The target is an ASCH domain-containing protein from Lewinellaceae.

Target sequence: MSKAASILPIPVKRESFDAILAGTKKEEYRAFSPFWISRLATVNDQGEIESLREYDIVRFRHGSSSNSRIMDVEFKKIVIEEYTDEPEDSEERYGFAIILGEVLQTENV

Starting minibinder: QKYRRIPPKAVKVDLEILKAMKEKNEILAAALEKDPEFAEKTYELLKKRGIIKSEAMQIYGDSDFVKRYFKNR

Here is the predicted structure of the unmutated complex.
């Protein structure tokens, strides 16, 4: 039985959408927040990141619902970045990078 | 520039802090739900500041109310 493609939806501002579409931006960044941790990682009962999630497609959306531009991009992987110039106990010490592949399809672009 | 890529198990996430942040988001979302006039003023401020819906959801969480609230605007 084939498995349905898993999609990571990512709303973005115009500048990021355009750069990814043009192929000049190959990574998208997200804060290490509870919102993104739940979508990008799994956490065990001890509060440790257990794994990073895998997807087939990153679906970027820009604009209002009536005029949204949509772009499906190949998902490569999620990695965690440690910002070594931030204090070790800073909320900004960590972040996510979503590594992108090829643009697969577009809608309203 | 001043960063490195680390394996997930090198990160220590405090479960109590995660729970507190989620509870804070729920409190803020409840405030929007209880007071539609405050909610409208909040939306106009976010719009004026250029804060997109996904950024607002990081502040208020992603409850069904918050999703409907920003979807309809």
């Amino acid at each position: 039985m084939s498995k349905a493609a898993s999609i990571l939806p990512i709303p973005v501002k115009r500048e990021s959408f355009d750069a990814i579409l043009a192929g000049t931006k190959k990574e998208e960044y997200r804060a290490f927040s509870p919102f993104w941790i739940s979508r990008l990682a799994t956490v065990n009962d001890q509060g440790e990141i257990e794994s990073l999630r895998e997807y087939d497609i990153v679906r970027f959306r820009h604009g209002s619902s009536s005029n949204s531009r949509i772009m499906d991009v190949e998902f490569k992987k999620i990695v965690i970045e440690e910002y070594t110039d931030e204090p070790e106990d800073s909320e900004e010490r960590y972040g996510f990078a979503i590594i992108l592949g090829e643009v697969l399809q577009t809608e309203n672009v | 520039q001043k960063y490195r890529r680390i394996p997930p198990k090198a990160v220590k996430v405090d479960l109590e802090i995660l729970k507190a942040m989620k509870e804070k988001n729920e409190i803020l979302a409840a405030a929007l739900e209880k007071d539609p006039e405050f909610a409208e003023k909040t939306y106009e401020l976010l719009k004026k500041r250029g804060i997109i819906k996904s950024e607002a959801m990081q502040i208020y969480g992603d409850s069904d109310f918050v999703k409907r609230y920003f979807k309809n605007r």

All structures and changes in binding described here are computational predictions, unconfirmed by measurement.

The first candidate, I6V+I59A, is predicted to strengthen binding and becomes the working design. The starting binder has no reliable placement on the target. Now its loop residue V6 makes a backbone hydrogen bond with target I80 and rests against I80 and E82, while helical A59 meets target F35. Smaller side chains may allow a closer approach, although neither substitution is tested alone.

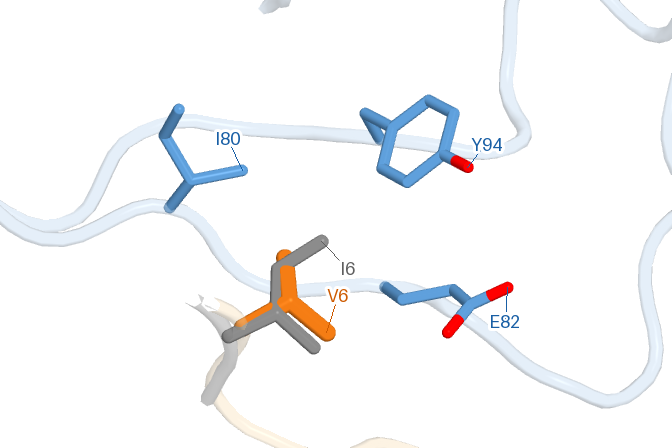
I6V near target I80, E82 and Y94, with the old side chain gray, the new one orange and target residues blue. In every panel, a dashed line is a polar contact in that particular model; only those that persist from model to model count as bonds in the text.

Relative to the working design, A10E+V11F weakens the predicted association and leaves the binding mode uncertain. Binder A10 only grazes target Y94, but V11 nestles among target F32, I49, I80 and Y94. Phenylalanine may be too large for this hydrophobic site.

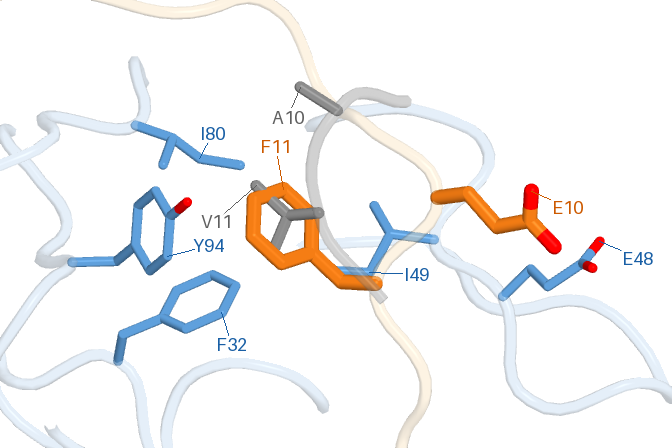
V11F and A10E with target F32, E48, I49, I80 and Y94.

The computed consequence of K2E+V6Y+S63L is much weaker binding, with no dependable pose. Binder K2 hydrogen-bonds to target T84 and lies against D85, which could repel a glutamate. Tyrosine may crowd the site V6 occupies beside target I80. Binder S63 has no persistent contact to lose.

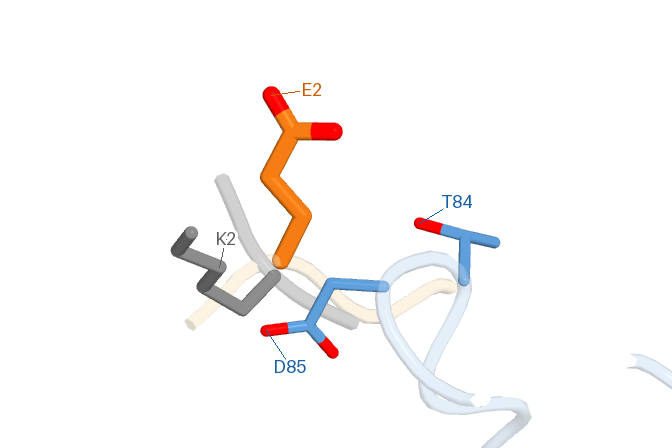
K2E with target T84 and D85.

Introducing R4A+L15F+R73L decreases predicted affinity, and the placement becomes unclear. The candidate removes salt bridges from binder R4 to target E82 and from binder R73 to target E27 and E81, a plausible cost. It also enlarges L15, which sits against target D45 and G47.

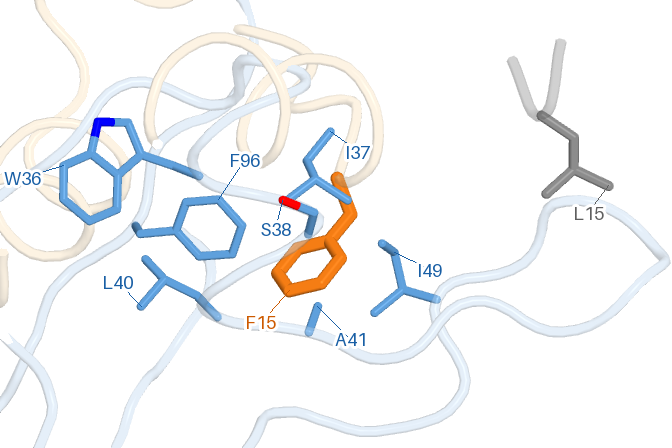
L15F overlaid on the earlier pose, near target W36, I37, I49 and F96.

The K12R candidate is predicted to bind far worse and has no well-defined pose. Binder K12 is a loop residue lying against target E48. Arginine keeps its charge, and the contacts do not explain so large a loss.

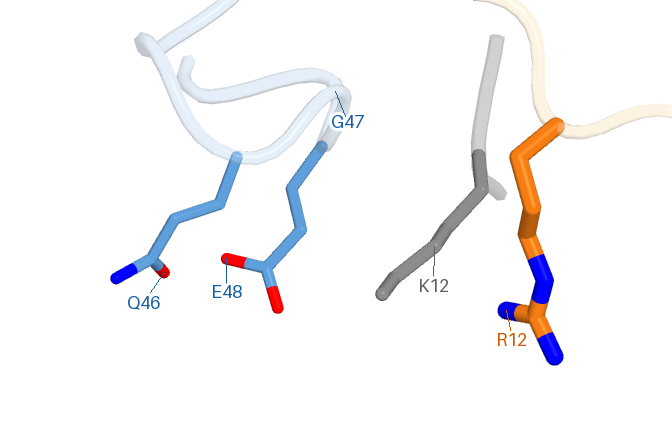
K12R overlaid on the earlier pose, near target Q46, G47 and E48.

With E33L+E40R+R73F, the modelled interaction weakens and the pose is unresolved. Binder E33 touches target P9, and E40 has no stable partner. Phenylalanine at 73 might preserve packing against target Y29, but cannot replace arginine's hydrogen bond to it or the salt bridges to E27 and E81.

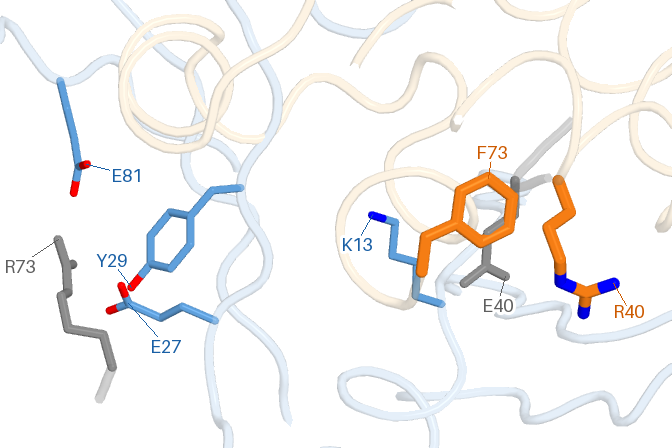
R73F and E40R overlaid on the earlier pose, with target K13, E27, Y29 and E81.

Y43M+R73S is predicted to weaken binding, again without a reliable placement. Binder Y43 makes no lasting target contact. Serine at 73 is polar but short and uncharged, so loss of the arginine is a likely shared cause in these R73 candidates, though none isolates it.

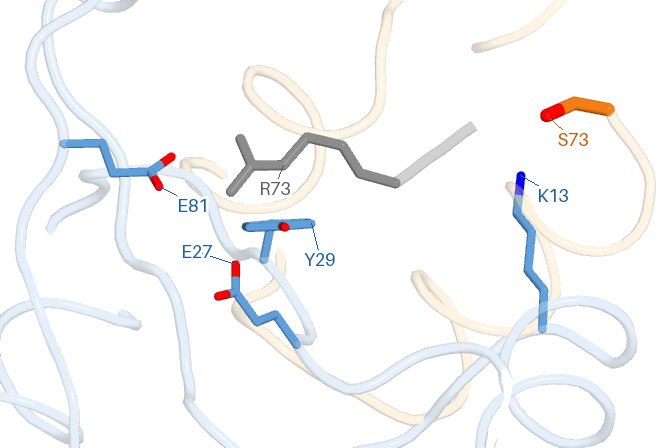
R73S overlaid on the earlier pose, with target K13, E27, Y29 and E81.

Compared with the working design, V11L+E26Y+L28I weakens the computed association and blurs the binding mode. Leucine, like phenylalanine, may overfill the site around binder position 11. Isoleucine changes the shape that helical L28 presents to target F35, while E26 has no regular partner.

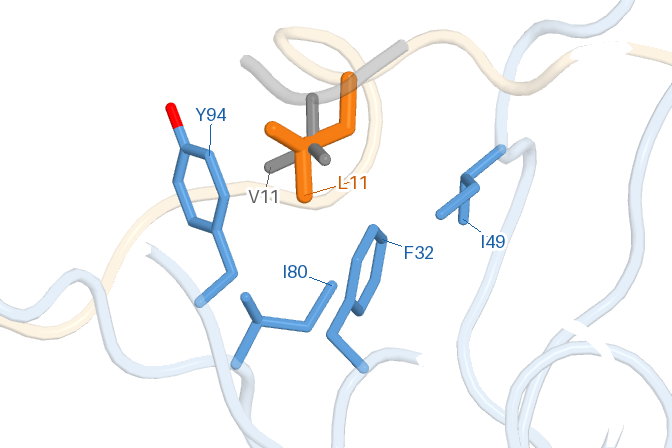
V11L with target F32, I49, I80 and Y94.

The predicted effect of D35G is stronger binding, and it joins the working design. Binder D35 has no sustained contact, and glycine only brushes target G63, while the salt bridge from binder R68 to target E86 disappears. Contacts hardly explain the gain; greater loop flexibility may contribute.

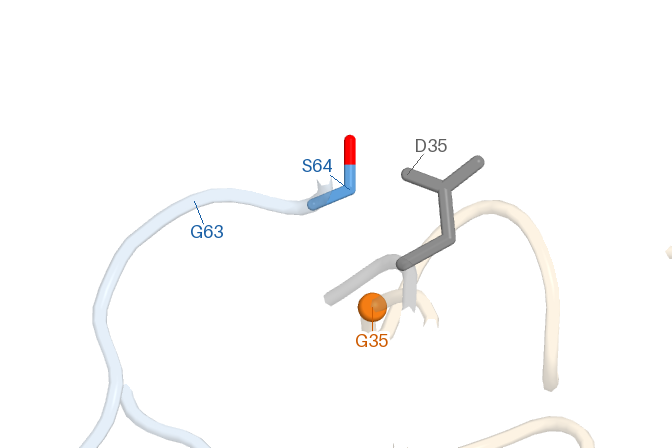
D35G with target G63 and S64.

Introducing Q1S+R4D+G35V sharply lowers predicted affinity, and no clear pose remains. Binder R4 pairs its strand backbone with target E82 and also forms a salt bridge to it, so aspartate would turn attraction into repulsion. Q1 only skims target Y83, and valine may restrict the loop at 35.

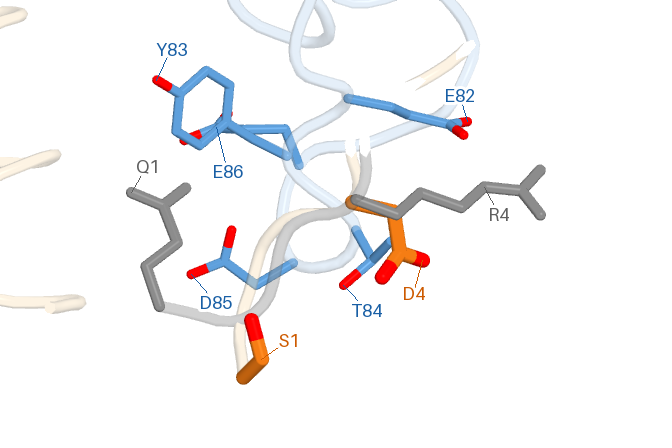
R4D and Q1S with target E82, Y83, T84, D85 and E86.

The D64Q candidate is expected to bind less well. Helical D64 forms a salt bridge with target K13, whereas neutral glutamine finds no steady partner. The nearby hydrogen bond from binder D62 to target S16 also goes, suggesting that the charge helps position this region.

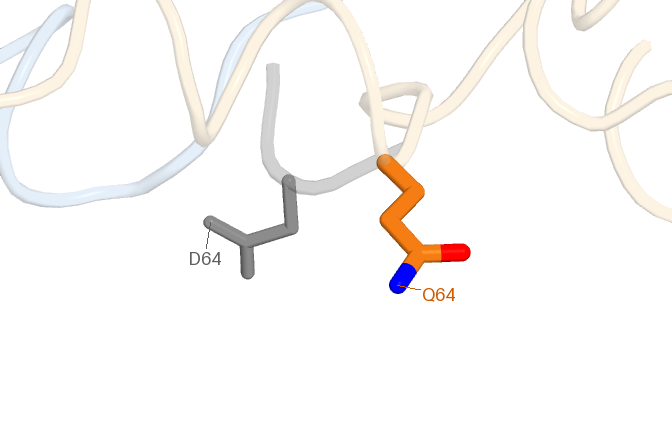
D64Q with the old binder overlaid on the new pose and no target residue close enough to show.

When G35D+Y69R is applied, predicted binding stays about the same, and the working design is retained. Binder position 69 trades packing against target E92 for contact with Y83 and salt bridges to D85 and E86, while D35 grazes target S65. Elsewhere, the binder gains contacts with target F35 and W36 but loses ones with P11 and S16. Gains and losses may cancel, particularly as the candidate reverses the favorable D35G.

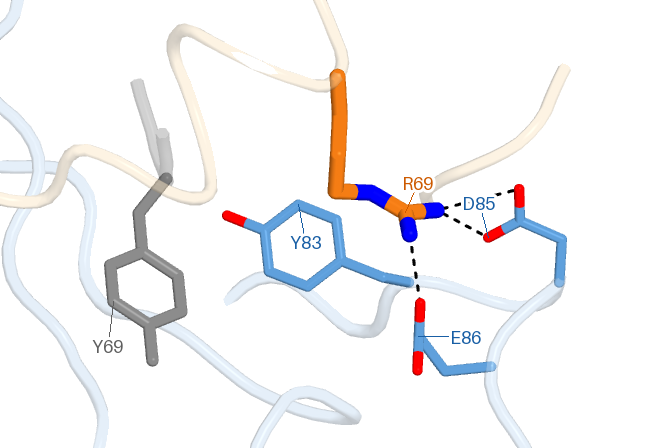
Y69R with target Y83, D85 and E86, the old binder overlaid on the new pose.

R4N+R5H is predicted to weaken binding greatly, leaving the placement in doubt. These binder strand arginines form salt bridges, R4 with target E82 and R5 with target E27 and E81. Asparagine and a largely neutral histidine probably cannot satisfy this acidic surface.

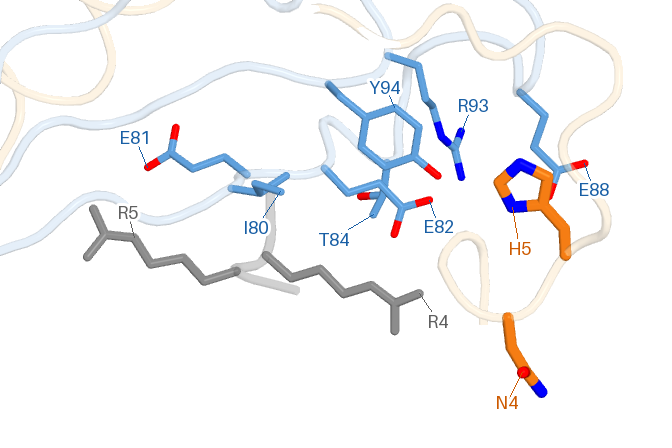
R4N and R5H overlaid on the earlier pose, near target I80, E81, E82 and T84.

Relative to the working design, K12Q+E33Q+Y60W greatly weakens the modelled association and yields no trustworthy pose. Binder K12 rests against target E48, E33 just reaches target R61, and Y60 leans on target F35. Tryptophan could crowd F35, but the effects cannot be separated.

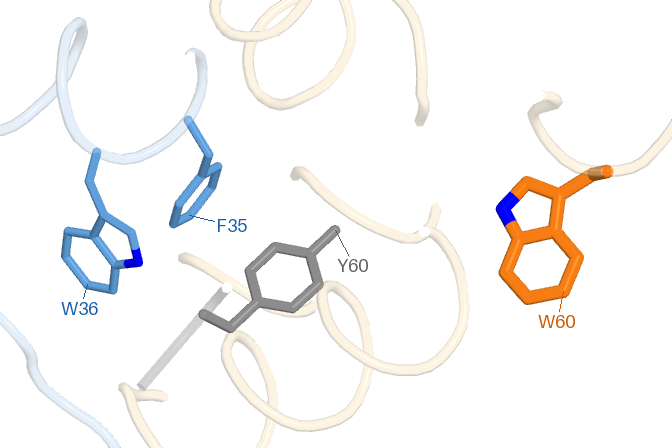
Y60W overlaid on the earlier pose, with target F35 and W36.

The computed result of L18F+L28A+A59L is much weaker binding and an uncertain pose. Helical L18 fits against target P34, I37 and V43, L28 lightly touches target F35, and A59 makes a backbone hydrogen bond to target W36. Added bulk at 18 or 59 may hold the binder's helices away.

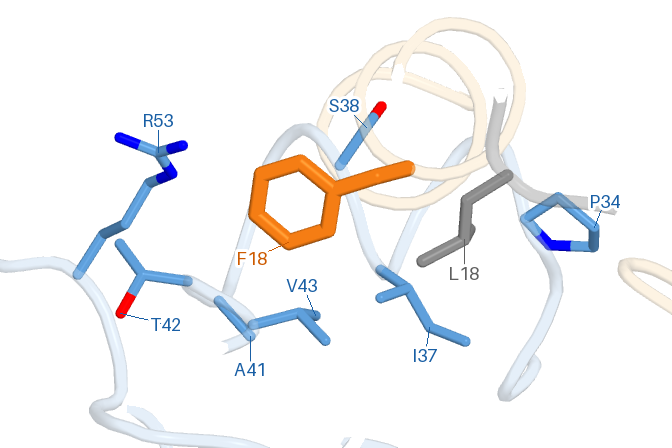
L18F overlaid on the earlier pose, near target P34, I37 and V43.

Introducing V11A+K12P+S54K increases predicted affinity, and all three substitutions are carried forward. Binder A11 keeps contact with target F32, I80 and Y94 but gives up the packing and backbone bond with I49. Position 12 shifts from target E48 to Y94, which also gains a hydrogen bond from the binder A10 backbone. Proline may stabilize this loop arrangement, and a positive charge at 12 is evidently dispensable here. Binder position 54, previously unengaged, now forms a salt bridge with target E91.

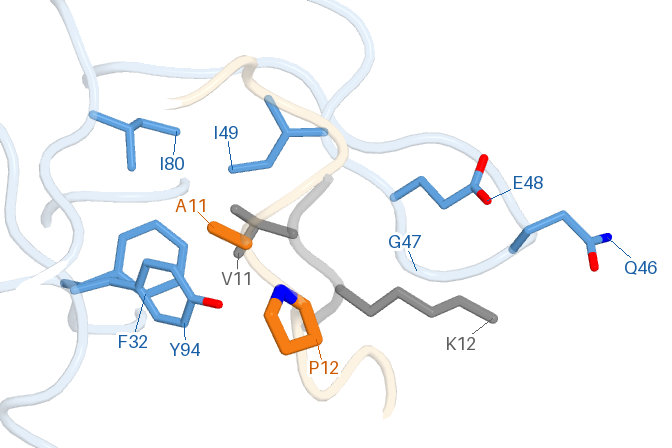
V11A and K12P with target F32, E48, I49, I80 and Y94.

The L15K+Q58D+F70E candidate is predicted to bind far better and becomes the working design. Binder K15 stays against target G47 and adds a hydrogen bond to the D45 backbone. D58 exchanges packing on target A31 for a hydrogen bond to S33, keeping its backbone bond to W36. E70 gives up phenylalanine's contacts with target R30, A31, Y83 and G95, remains against Y29, and gains a hydrogen bond to S16 and a salt bridge to K25. Together, these polar pairings appear to outweigh the lost packing and the proximity of E70 to acidic target E28.

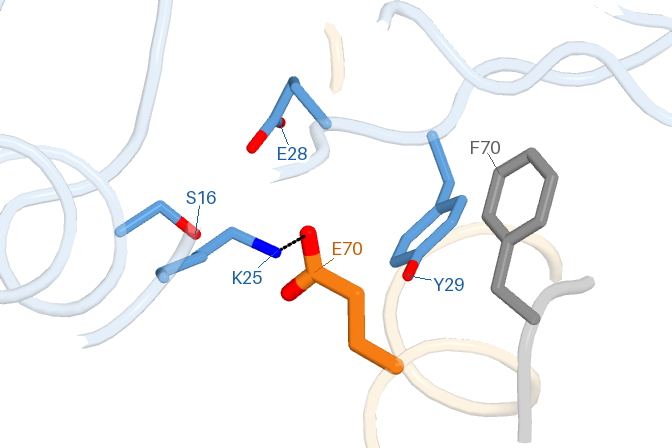
F70E with target S16, K25, E28 and Y29, the old binder overlaid on the new pose.

With P8K+E33L+V66L, the interaction is expected to weaken severely, and the pose is no longer reliable. Binder P8 sits against target I49 and L52, where a flexible, charged lysine seems poorly suited. V66 touches target R30 and E33 grazes R61, so either leucine could also contribute.

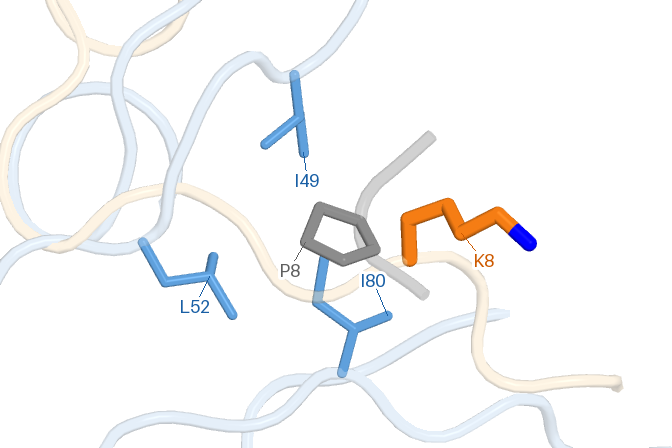
P8K overlaid on the earlier pose, with target I49, L52 and I80.

A59D is predicted to weaken binding drastically, with no clear placement. Binder A59 lies against the ring of target F35, where aspartate would probably bury an unpaired charge. With the isoleucine and leucine results, this suggests a small, nonpolar site.

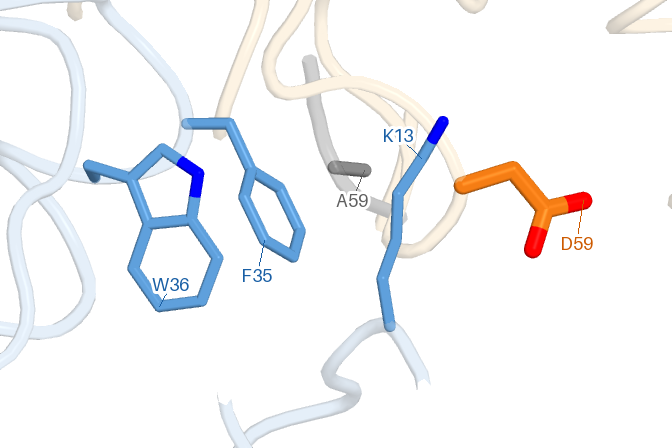
A59D overlaid on the earlier pose, with target K13, F35 and W36.

The best design overall carries I6V+V11A+K12P+L15K+D35G+S54K+Q58D+I59A+F70E. It is predicted to bind far better than the start, with a confidently modelled interface.

Final sequence: QKYRRVPPKAAPVDKEILKAMKEKNEILAAALEKGPEFAEKTYELLKKRGIIKKEAMDAYGDSDFVKRYEKNR

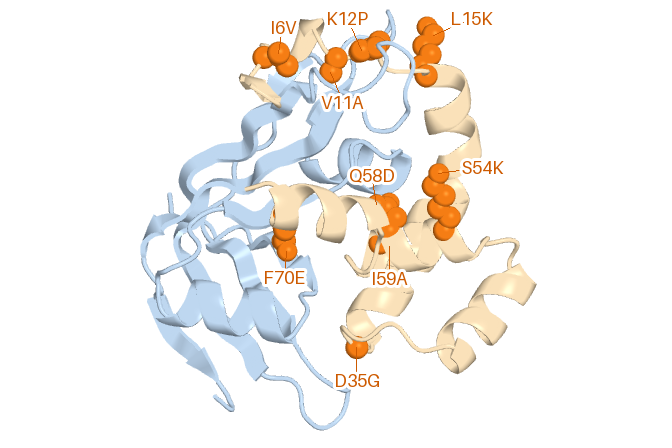
The final complex, with the target pale blue, the binder pale orange and side chains that differ from the start as orange spheres.

For this target, the predictions favor a binder whose N-terminal segment pairs its backbone with target I80, E82 and T84, with arginines at binder positions 4, 5 and 73 facing target E27, E81 and E82. They favor compact nonpolar residues at binder 6, 8, 11 and 12 against target F32, I49, L52, I80 and Y94. Around target P34, F35 and I37, they favor leucines at binder 18 and 28 and alanine at 59, while the loop at 35 does well with glycine.

The favored polar residues are lysines at binder 15 and 54, for the target D45 backbone and E91, and acidic residues at 58, 62 and 70, for target S33, K13 and K25. Aspartate is also preferred to glutamine at binder 64. The predictions disfavor arginine at binder 12 and aspartate at 59. Less directly, since the evidence comes from combined substitutions, they argue against removing the arginines at 4, 5 and 73 or adding bulk at 6, 11, 18, 59 and 60.